# Nanobody designs against bacterial putative translation initiation factor SUI1

Target sequence: MSDDSLVYSTGSGRINQQKEKSITPSDGYARVRRETKGRKGKGVIVISGLGLDNKALKELAKKLKKTCGSGGSVVDETIEVQGDKRDVIQQVLEKAGFKVKFTGG

Starting nanobody, numbered sequentially like the target: QVQLQESGGGLVQPGGSLRLSCAASGSLSGLDAMGWYRQDPGKGRELVALILRGGMELYAGSVKGRFTISRDNAKNTVYLEMSSLKPEDTAVYYCNARLRSRSGILLDFWGQGTQVTVSS

The predicted pose of the binder on its target:
């Protein structure tokens, strides 16, 4: 019984990875914030805490950009979507199964 | 613990079709995503298709329109229906499940892989 009580490692597979880059641990929330920089621009919505690898983030970003009708990109472990369509982004993320927390302004 | 068991791989001619299955056993509490990656010799694993907890489907551009991921709503099983197969689709296909522990830590589980070979 217990061969896996002897096993090393259910938690070790992902938590304490390499030195370079790892997926940031997540409390189950996608974090969405608005970042404004230009005087007339609507700024950028930054989405973090998704817990997806870079390739999955790129595909999710494609869906977000299409739904918002705007540009955007994957930067590190975040998705940036141009504009201010926070509510549309929330709906997409909730359909994907994320709980959404707004942070910042 | 989650164990993933793939089936359905094999040899097929160009233009053909295959259906891969991945059955998960164990608790999928906290499931965020389940789906398929593939690995060409000499490369890292590449996303093929992923179905997210809420049902959203993600596809790599190279397979969009030819492959369809689906999930059996009762069985913790995902399928990859592959059509219009090309030699470039030859790879080992790995099932993947991503779960979130009760403390929020992300856990990846992988199957052993199933070979798909597209050759005339």
């Amino acid at each position: 019984m217990s061969d896996d009580s002897l096993v090393y490692s259910t938690g070790s597979g992902r938590i304490n990875q390499q030195k370079e880059k790892s997926i940031t641990p997540s409390d189950g929330y996608a974090r969405v914030r608005r970042e404004t920089k230009g005087r007339k621009g609507k700024g950028v919505i930054v989405i973090s805490g998704l817990g997806l690898d870079n390739k999955a983030l790129k595909e999710l970003a494609k869906k977000l950009k299409k739904t918002c009708g705007s540009g955007g990109s994957v930067v590190d472990e975040t998705i940036e979507v141009q504009g201010d369509k926070r509510d549309v982004i929330q709906q997409v993320l909730e359909k994907a199964g994320f709980k959404v927390k707004f942070t910042g302004g | 613990q989650v164990q993933l068991q793939e089936s359905g791989g094999g040899l097929v001619q160009p233009g053909g079709s295959l259906r891969l299955s991945c059955a998960a056993s164990g608790s999928l509490s906290g499931l965020d995503a389940m789906g398929w990656y593939r690995q060409d010799p000499g490369k890292g694993r590449e996303l093929v298709a992923l179905i997210l907890r809420g049902g959203m489907e993600l596809y790599a551009g190279s397979v969009k329109g030819r492959f369809t991921i689906s999930r059996d709503n009762a069985k913790n099983t995902v399928y990859l229906e592959m059509s219009s197969l090309k030699p470039e689709d030859t790879a080992v296909y790995y099932c993947n499940a991503r779960l979130r522990s009760r403390s929020g830590i992300l856990l990846d589980f992988w199957g052993q892989g199933t070979q798909v070979t597209v050759s005339s």

All structures and binding effects described here were inferred by computation, not observed in experiments.

## Leu50Trp/Arg53Gln

With Leu50Trp/Arg53Gln in CDR2, the design ranked far worse than the starting nanobody, which remained the working design. Binder Leu50 had grazed target Ala56, and Arg53 had lain loosely against target Ala96 and Gly97. The variant could not be placed reliably. Tryptophan may have been too bulky, but the two edits were not separated.

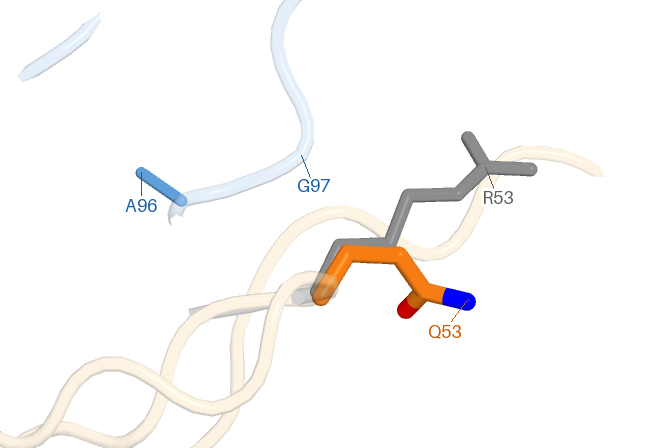
Arg53Gln beside target Ala96 and Gly97, with the old side chain gray, the new one orange and target residues blue. These views use one predicted model apiece and draw its polar contacts as dashes; a bond that most other predictions lack is treated as absent in the text.

## Ser29Asp/Arg98Asp/Ile105Val

The Ser29Asp/Arg98Asp/Ile105Val design also ranked far worse and had no dependable pose. Binder Ser29 in CDR1 and Ile105 in CDR3 had made no lasting contact, whereas Arg98 in CDR3 had formed a salt bridge with target Asp53. Turning that attraction into a pairing of two acids is a plausible cause.

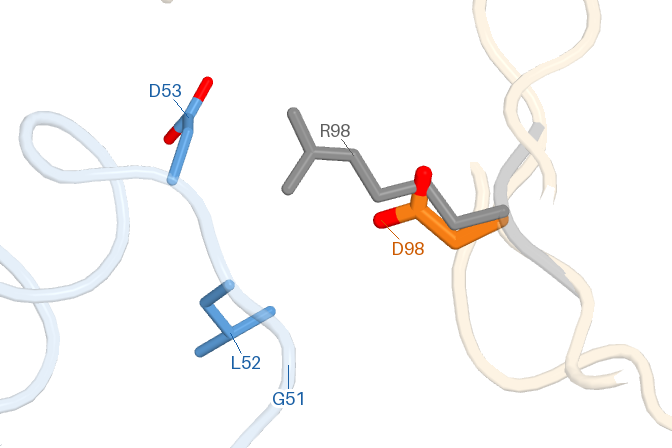
Arg98Asp with target Gly51, Leu52 and Asp53.

## Met34Thr/Gly104Tyr

Met34Thr/Gly104Tyr ranked better and became the working design. Position 34 in CDR1 had no stable contact before or after. In CDR3, Gly104 had brushed target Pro25 and Ser26, and the tyrosine brushed only Pro25. The pose shifted and binder Leu106 lost its packing against target Gly51, so the contacts do not explain the gain.

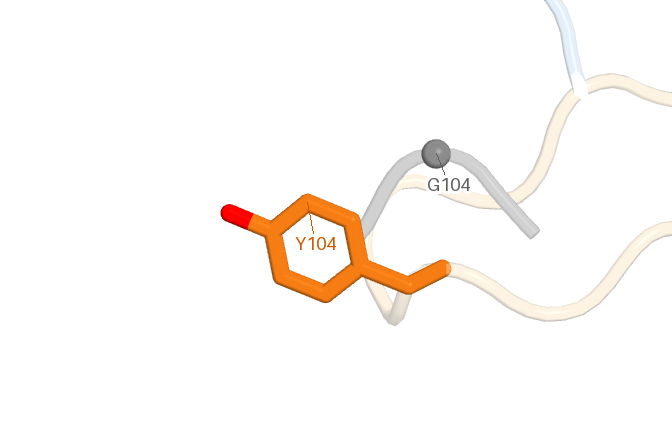
Gly104Tyr, with no target residue near enough to be drawn.

## Met56Trp/Arg98Ser

Introducing Met56Trp/Arg98Ser gave a design that ranked far worse, with no reliable placement. Met56 in CDR2 had nestled among Leu60, Lys63, Val92, Lys95 and Ala96 of the target's helices, a site that may suit a flexible chain better than a rigid ring. Binder Arg98 had only light contacts by then, though its replacement could also have contributed.

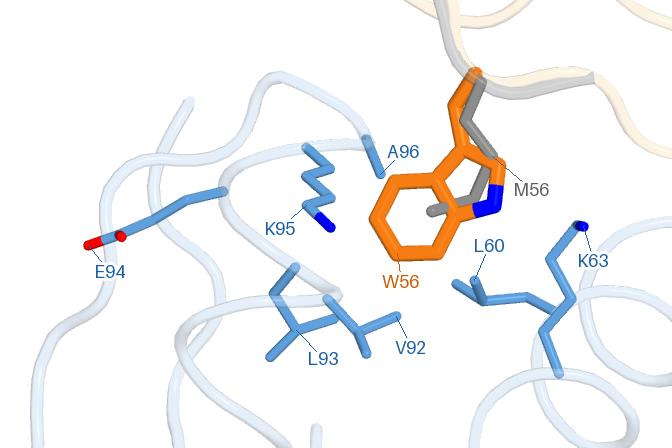
Met56Trp among target Leu60, Lys63 and Val92 through Ala96.

## Asp32Ile/Gly54Ala/Ser101Gly

The design carrying Asp32Ile/Gly54Ala/Ser101Gly ranked better, and all three edits were kept. Asp32 in CDR1 had only skimmed target Ser26, but isoleucine settled against target Gly51, Leu52 and Phe98, a largely nonpolar patch suited to its branched hydrocarbon chain. Ala54 in CDR2 retained the backbone hydrogen bond to target Ala96 and added packing there. Position 101 in CDR3 stayed clear of the target.

In the shifted pose, binder Leu50 rested against target Ala56, and binder Arg53 packed against target Gly97 and hydrogen-bonded to its backbone.

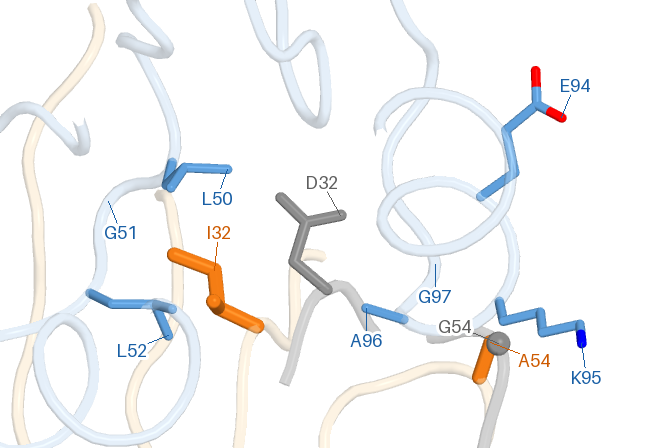
Gly54Ala and Asp32Ile with target Leu50 through Leu52 and Glu94 through Gly97.

## Ala54Gly/Ile105Pro

Ala54Gly/Ile105Pro ranked about level with the working design and was not adopted. Binder Gly54 kept the backbone bond to target Ala96 without alanine's packing, and position 105 traded a faint contact with target Glu20 for one with Val7. Binder Met56 lost target Lys95, and binder Arg100 lost its bond to the target Leu50 backbone. The alanine's methyl group therefore seemed dispensable here.

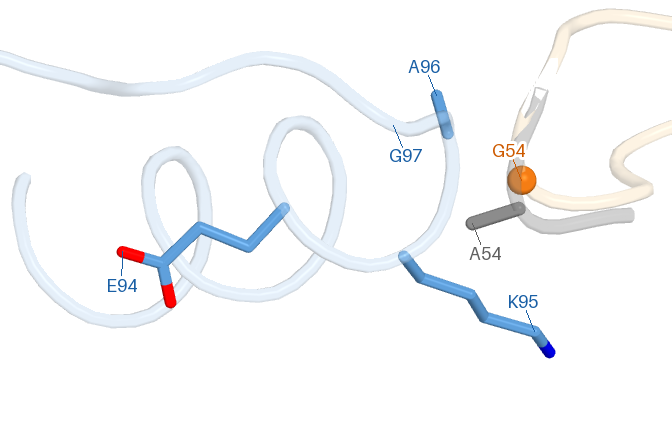
Ala54Gly beside target Glu94 through Gly97.

## Arg98Met/Tyr104Gly

After Arg98Met/Tyr104Gly, the design ranked far worse. Binder Arg98 had donated a hydrogen bond to the target Gly51 backbone and lain against target Leu52 and Asp53. Methionine, which has no such donor, kept only the Leu52 contact. Position 104 went from grazing target Thr24 and Ser26 to grazing Thr24 alone. The pose moved and binder Arg53 let go of target Gly97, so lost bonds in both CDR2 and CDR3 may have mattered.

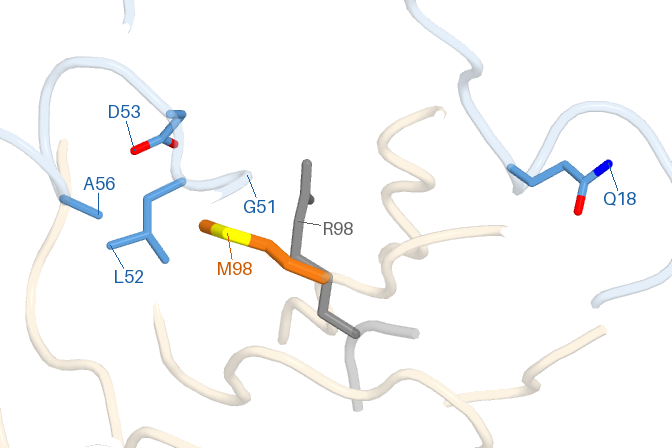
Arg98Met with target Gln18, Gly51, Leu52, Asp53 and Ala56.

## Met56Gln/Phe109Arg

Met56Gln/Phe109Arg ranked far worse. Binder Met56 had packed against target Lys63, Val92, Lys95 and Ala96, but the nanobody now adopted a different pose, with Gln56 against target Tyr8. Position 109 in CDR3 held no contact in either design. A polar amide may be a poor match for the nonpolar surfaces that methionine had covered.

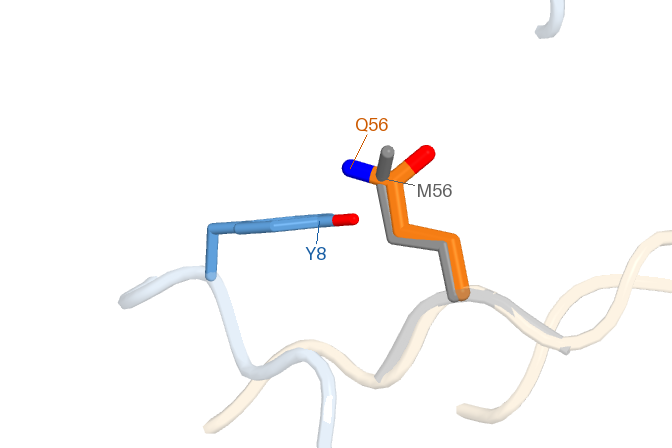
Met56Gln beside target Tyr8.

## Ile32Thr/Tyr104Gly/Ile105Pro

The Ile32Thr/Tyr104Gly/Ile105Pro combination ranked far worse too. Binder Thr32 just reached target Gly51, giving up isoleucine's packing against Gly51, Leu52 and Phe98, and positions 104 and 105 lost their light contacts. As the pose shifted, binder Met56 left target Val92 and binder Arg100 lost its bond to target Leu50. Threonine is branched like isoleucine but smaller and polar, and probably covered the patch less well.

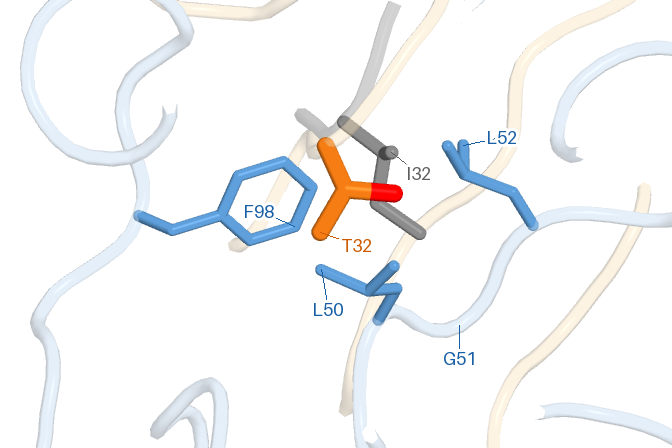
Ile32Thr with target Leu50, Gly51, Leu52 and Phe98.

## Leu58Arg/Gly101Leu/Asp108Glu

With Leu58Arg/Gly101Leu/Asp108Glu, the nanobody ranked far worse and took up another pose. Leu58 in CDR2 had lain against target Glu59 and Leu60. Arginine instead paired with target Asp27, close to the like charge of target Arg31. In CDR3, Glu108 formed a salt bridge with target Lys99 in place of several faint contacts, while Leu101 made none. The new ion pairs apparently did not make up for leaving the original site.

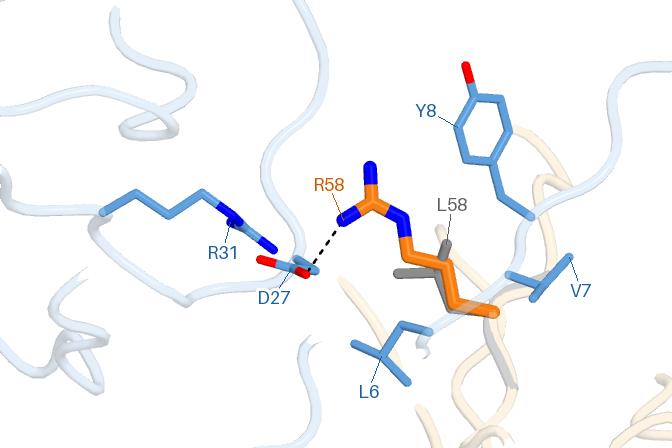
Leu58Arg with target Leu6, Val7, Tyr8, Asp27 and Arg31.

## Gly101Asp/Ile105Leu

Gly101Asp/Ile105Leu left the ranking essentially unchanged, and the working design stood. Neither new CDR3 residue held a contact, and Ile105 had only skimmed target Glu20. The pose shifted and binder Arg100 lost its bond to target Leu50. Both edited positions seemed tolerant, as expected for side chains with little part in the interface.

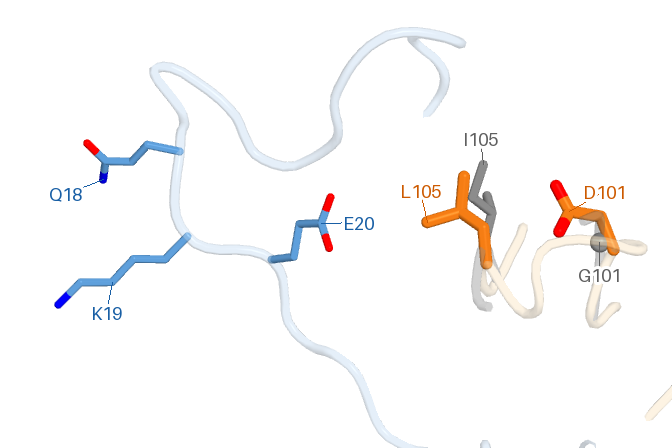
Ile105Leu and Gly101Asp near target Gln18, Lys19 and Glu20.

## Arg98Ser/Arg100Lys

The paired CDR3 edits Arg98Ser/Arg100Lys ranked far worse. The arginines had hydrogen-bonded to the backbone of a target loop, Arg98 at Gly51 and Arg100 at Gly49 and Leu50. Serine made no lasting contact, and lysine only brushed target Ser26 and Gly49. In the shifted pose, framework Arg45 gained a bond to target Lys55, while binder Arg53 lost its packing against target Gly97. Keeping a positive charge at position 100 did not preserve its bonds.

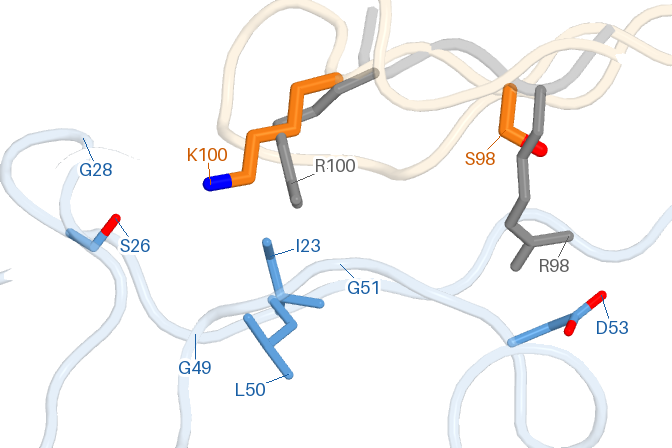
Arg100Lys and Arg98Ser with target Ser26, Gly49 through Gly51 and Asp53.

## Leu52Ile/Arg53Trp

Leu52Ile/Arg53Trp in CDR2 ranked far worse. Binder Ile52 kept the contact with target Ala96 and added target Leu52, but Trp53 lost arginine's hydrogen bond and packing at target Gly97. The pose shifted, costing contacts at binder Ile32, Leu50 and Ala54. The damage may have spread from position 53, although isoleucine's different shape could also have contributed.

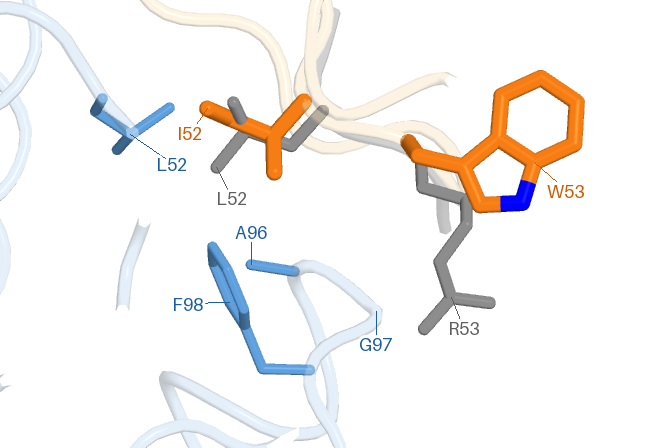
Arg53Trp and Leu52Ile with target Leu52, Ala96, Gly97 and Phe98.

## Leu50Ile/Ala54Asp/Glu57Met

The design with Leu50Ile/Ala54Asp/Glu57Met, all in CDR2, ranked far worse. In a new pose, binder position 50 moved from target Ala56 to Gly97 and Phe98, and position 57 lost its slight contact with target Lys63. Binder Asp54 formed a salt bridge with that lysine but no longer bonded to the target Ala96 backbone. An acid may sit poorly at this helix end, where backbone carbonyls carry partial negative charge.

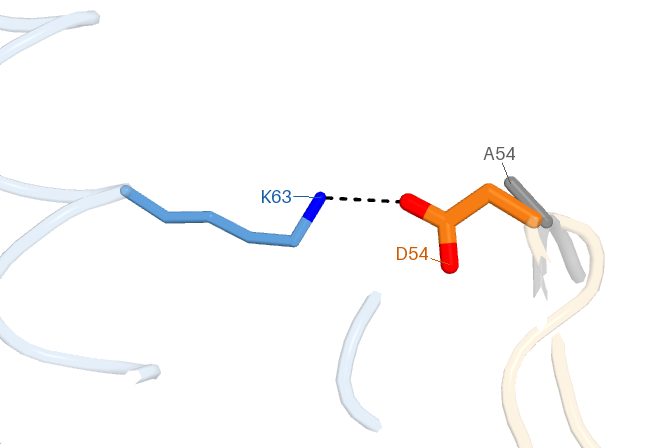
Ala54Asp beside target Lys63.

## Arg98Val/Arg100Ala/Ile105Pro

Arg98Val/Arg100Ala/Ile105Pro ranked about the same as the working design and was not carried forward. Both arginines' hydrogen bonds disappeared: Val98 only grazed target Gly51, Ala100 grazed target Ser26, and Pro105 made no stable contact. The shifted pose also cost binder Ile32 and Leu50 some packing. However, binder Gly101 gained a backbone bond with target Ser26, Ile32 reached that same serine, and binder Leu107 met target Pro25. These contacts may have compensated, so the arginines were not indispensable.

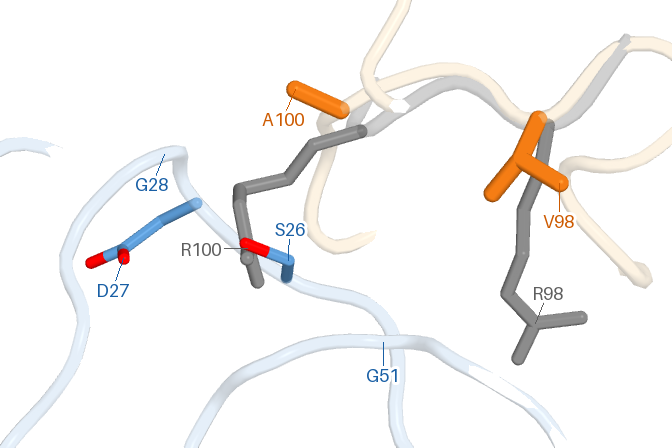
Arg100Ala and Arg98Val with target Ser26, Asp27, Gly28 and Gly51.

## Ala33Met/Leu52Arg

Ala33Met/Leu52Arg ranked far worse, and its position on the target was uncertain. Ala33 in CDR1 had sat near target Leu52, while the binder's own Leu52 had packed against target Ala96. Crowding by methionine or a charge against this nonpolar surface could each account for the result.

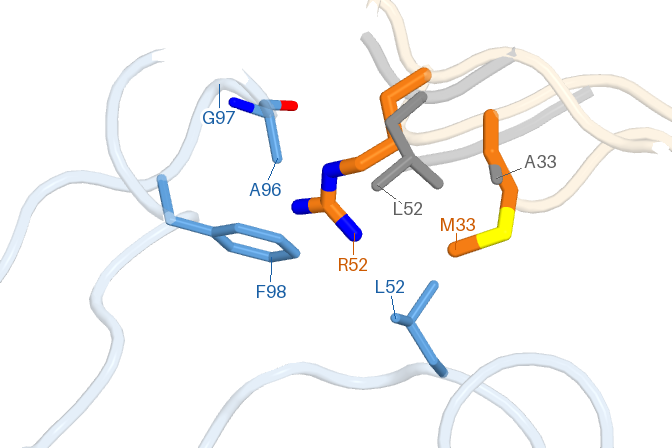
Leu52Arg and Ala33Met with target Leu52, Ala96, Gly97 and Phe98.

## Ala54Leu/Tyr104Gly

Ala54Leu/Tyr104Gly ranked better and became the working design. Binder Leu54 kept the backbone bond to target Ala96 and extended its packing to Gly97. Where tyrosine had merely brushed the target, the restored Gly104 hydrogen-bonded through its backbone to target Thr24. In the shifted pose, binder Arg100 also bonded to Thr24, and binder Leu106 packed against it and formed a backbone bond with target Ser22. Binder Leu50 lost target Ala56, and Met56 lost target Val92 and Lys95.

Glycine may have let CDR3 approach more closely, but Tyr104Gly had also appeared in two far worse designs, so its effect cannot be separated from its partners'.

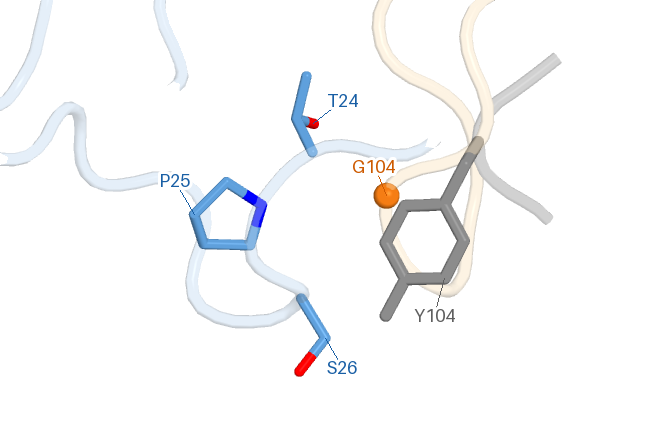
Tyr104Gly with target Thr24, Pro25 and Ser26.

## Leu54Gln/Leu106Gln

With Leu54Gln/Leu106Gln, the design ranked far worse. Binder Gln54 preserved leucine's contacts with target Ala96 and Gly97. Gln106 in CDR3 kept only target Gly51, losing the bond to Ser22 and the packing against Ser22 and Thr24. The pose shifted, and binder Arg100 and Gly104 both released Thr24, despite added packing at binder Leu47 and Met56. This suggests that Leu106 had helped hold CDR3 against the target loop.

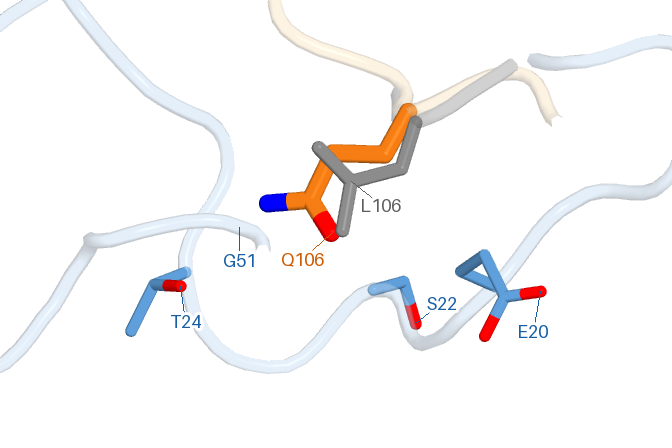
Leu106Gln with target Glu20, Ser22, Thr24 and Gly51.

## Ile32Asp/Leu54Gly

Ile32Asp/Leu54Gly, which restored two starting residues, ranked far worse. Binder Asp32 left the nonpolar patch and only skimmed target Ser26. Gly54 kept its backbone bond to target Ala96 but lost the packing, and in the shifted pose binder Arg53 lost its hold on target Ala96 and Gly97. Gains elsewhere, including a salt bridge between binder Arg98 and target Asp53, apparently did not offset these losses.

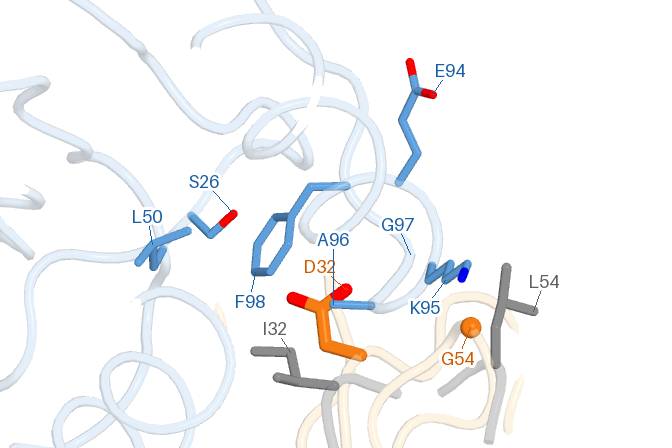
Leu54Gly and Ile32Asp with target Ser26, Leu50 and Glu94 through Phe98.

## Final design

The best design came from the Ala54Leu/Tyr104Gly step and differed from the start by Asp32Ile/Met34Thr/Gly54Leu/Ser101Gly. It ranked far better than the starting nanobody, and its interface was predicted with confidence.

Final sequence: QVQLQESGGGLVQPGGSLRLSCAASGSLSGLIATGWYRQDPGKGRELVALILRLGMELYAGSVKGRFTISRDNAKNTVYLEMSSLKPEDTAVYYCNARLRGRSGILLDFWGQGTQVTVSS

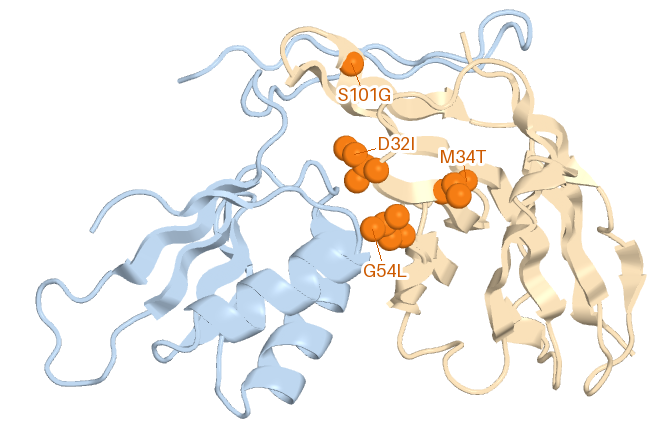
The final complex, with the target pale blue, the binder pale orange and side chains that differ from the start as orange spheres.

## What the predictions favor

The predictions favored nonpolar packing supported by backbone hydrogen bonds, although every edit was tried in combination with others. Binder position 32 suited isoleucine, covering target Gly51, Leu52 and Phe98. In CDR2, Leu52 and Leu54 packed around target Ala96, Arg53 bonded to the target backbone at Ala96 and Gly97, and Met56 and Leu58 lay against the helix bearing target Lys63. Framework Tyr37 and Leu47 met target Asp53 and Lys55.

In CDR3, the favored arrangement used Arg98 to bond to target Gly51, with Arg100, a small Gly104 and a nonpolar Leu106 gripping target Ser22 and Thr24. Binder Asp108 and Phe109 extended the contact to target Gln18 and Gln17. Positions 101 and 105 tolerated some variety.

The predictions disfavored combinations with polar residues at binder positions 32, 56 or 106, charges at 52, 54 or 58, or tryptophan at 50, 53 or 56. Replacing Arg98 was tolerated only once, when other contacts formed, and new salt bridges did not rescue designs that had lost their packing.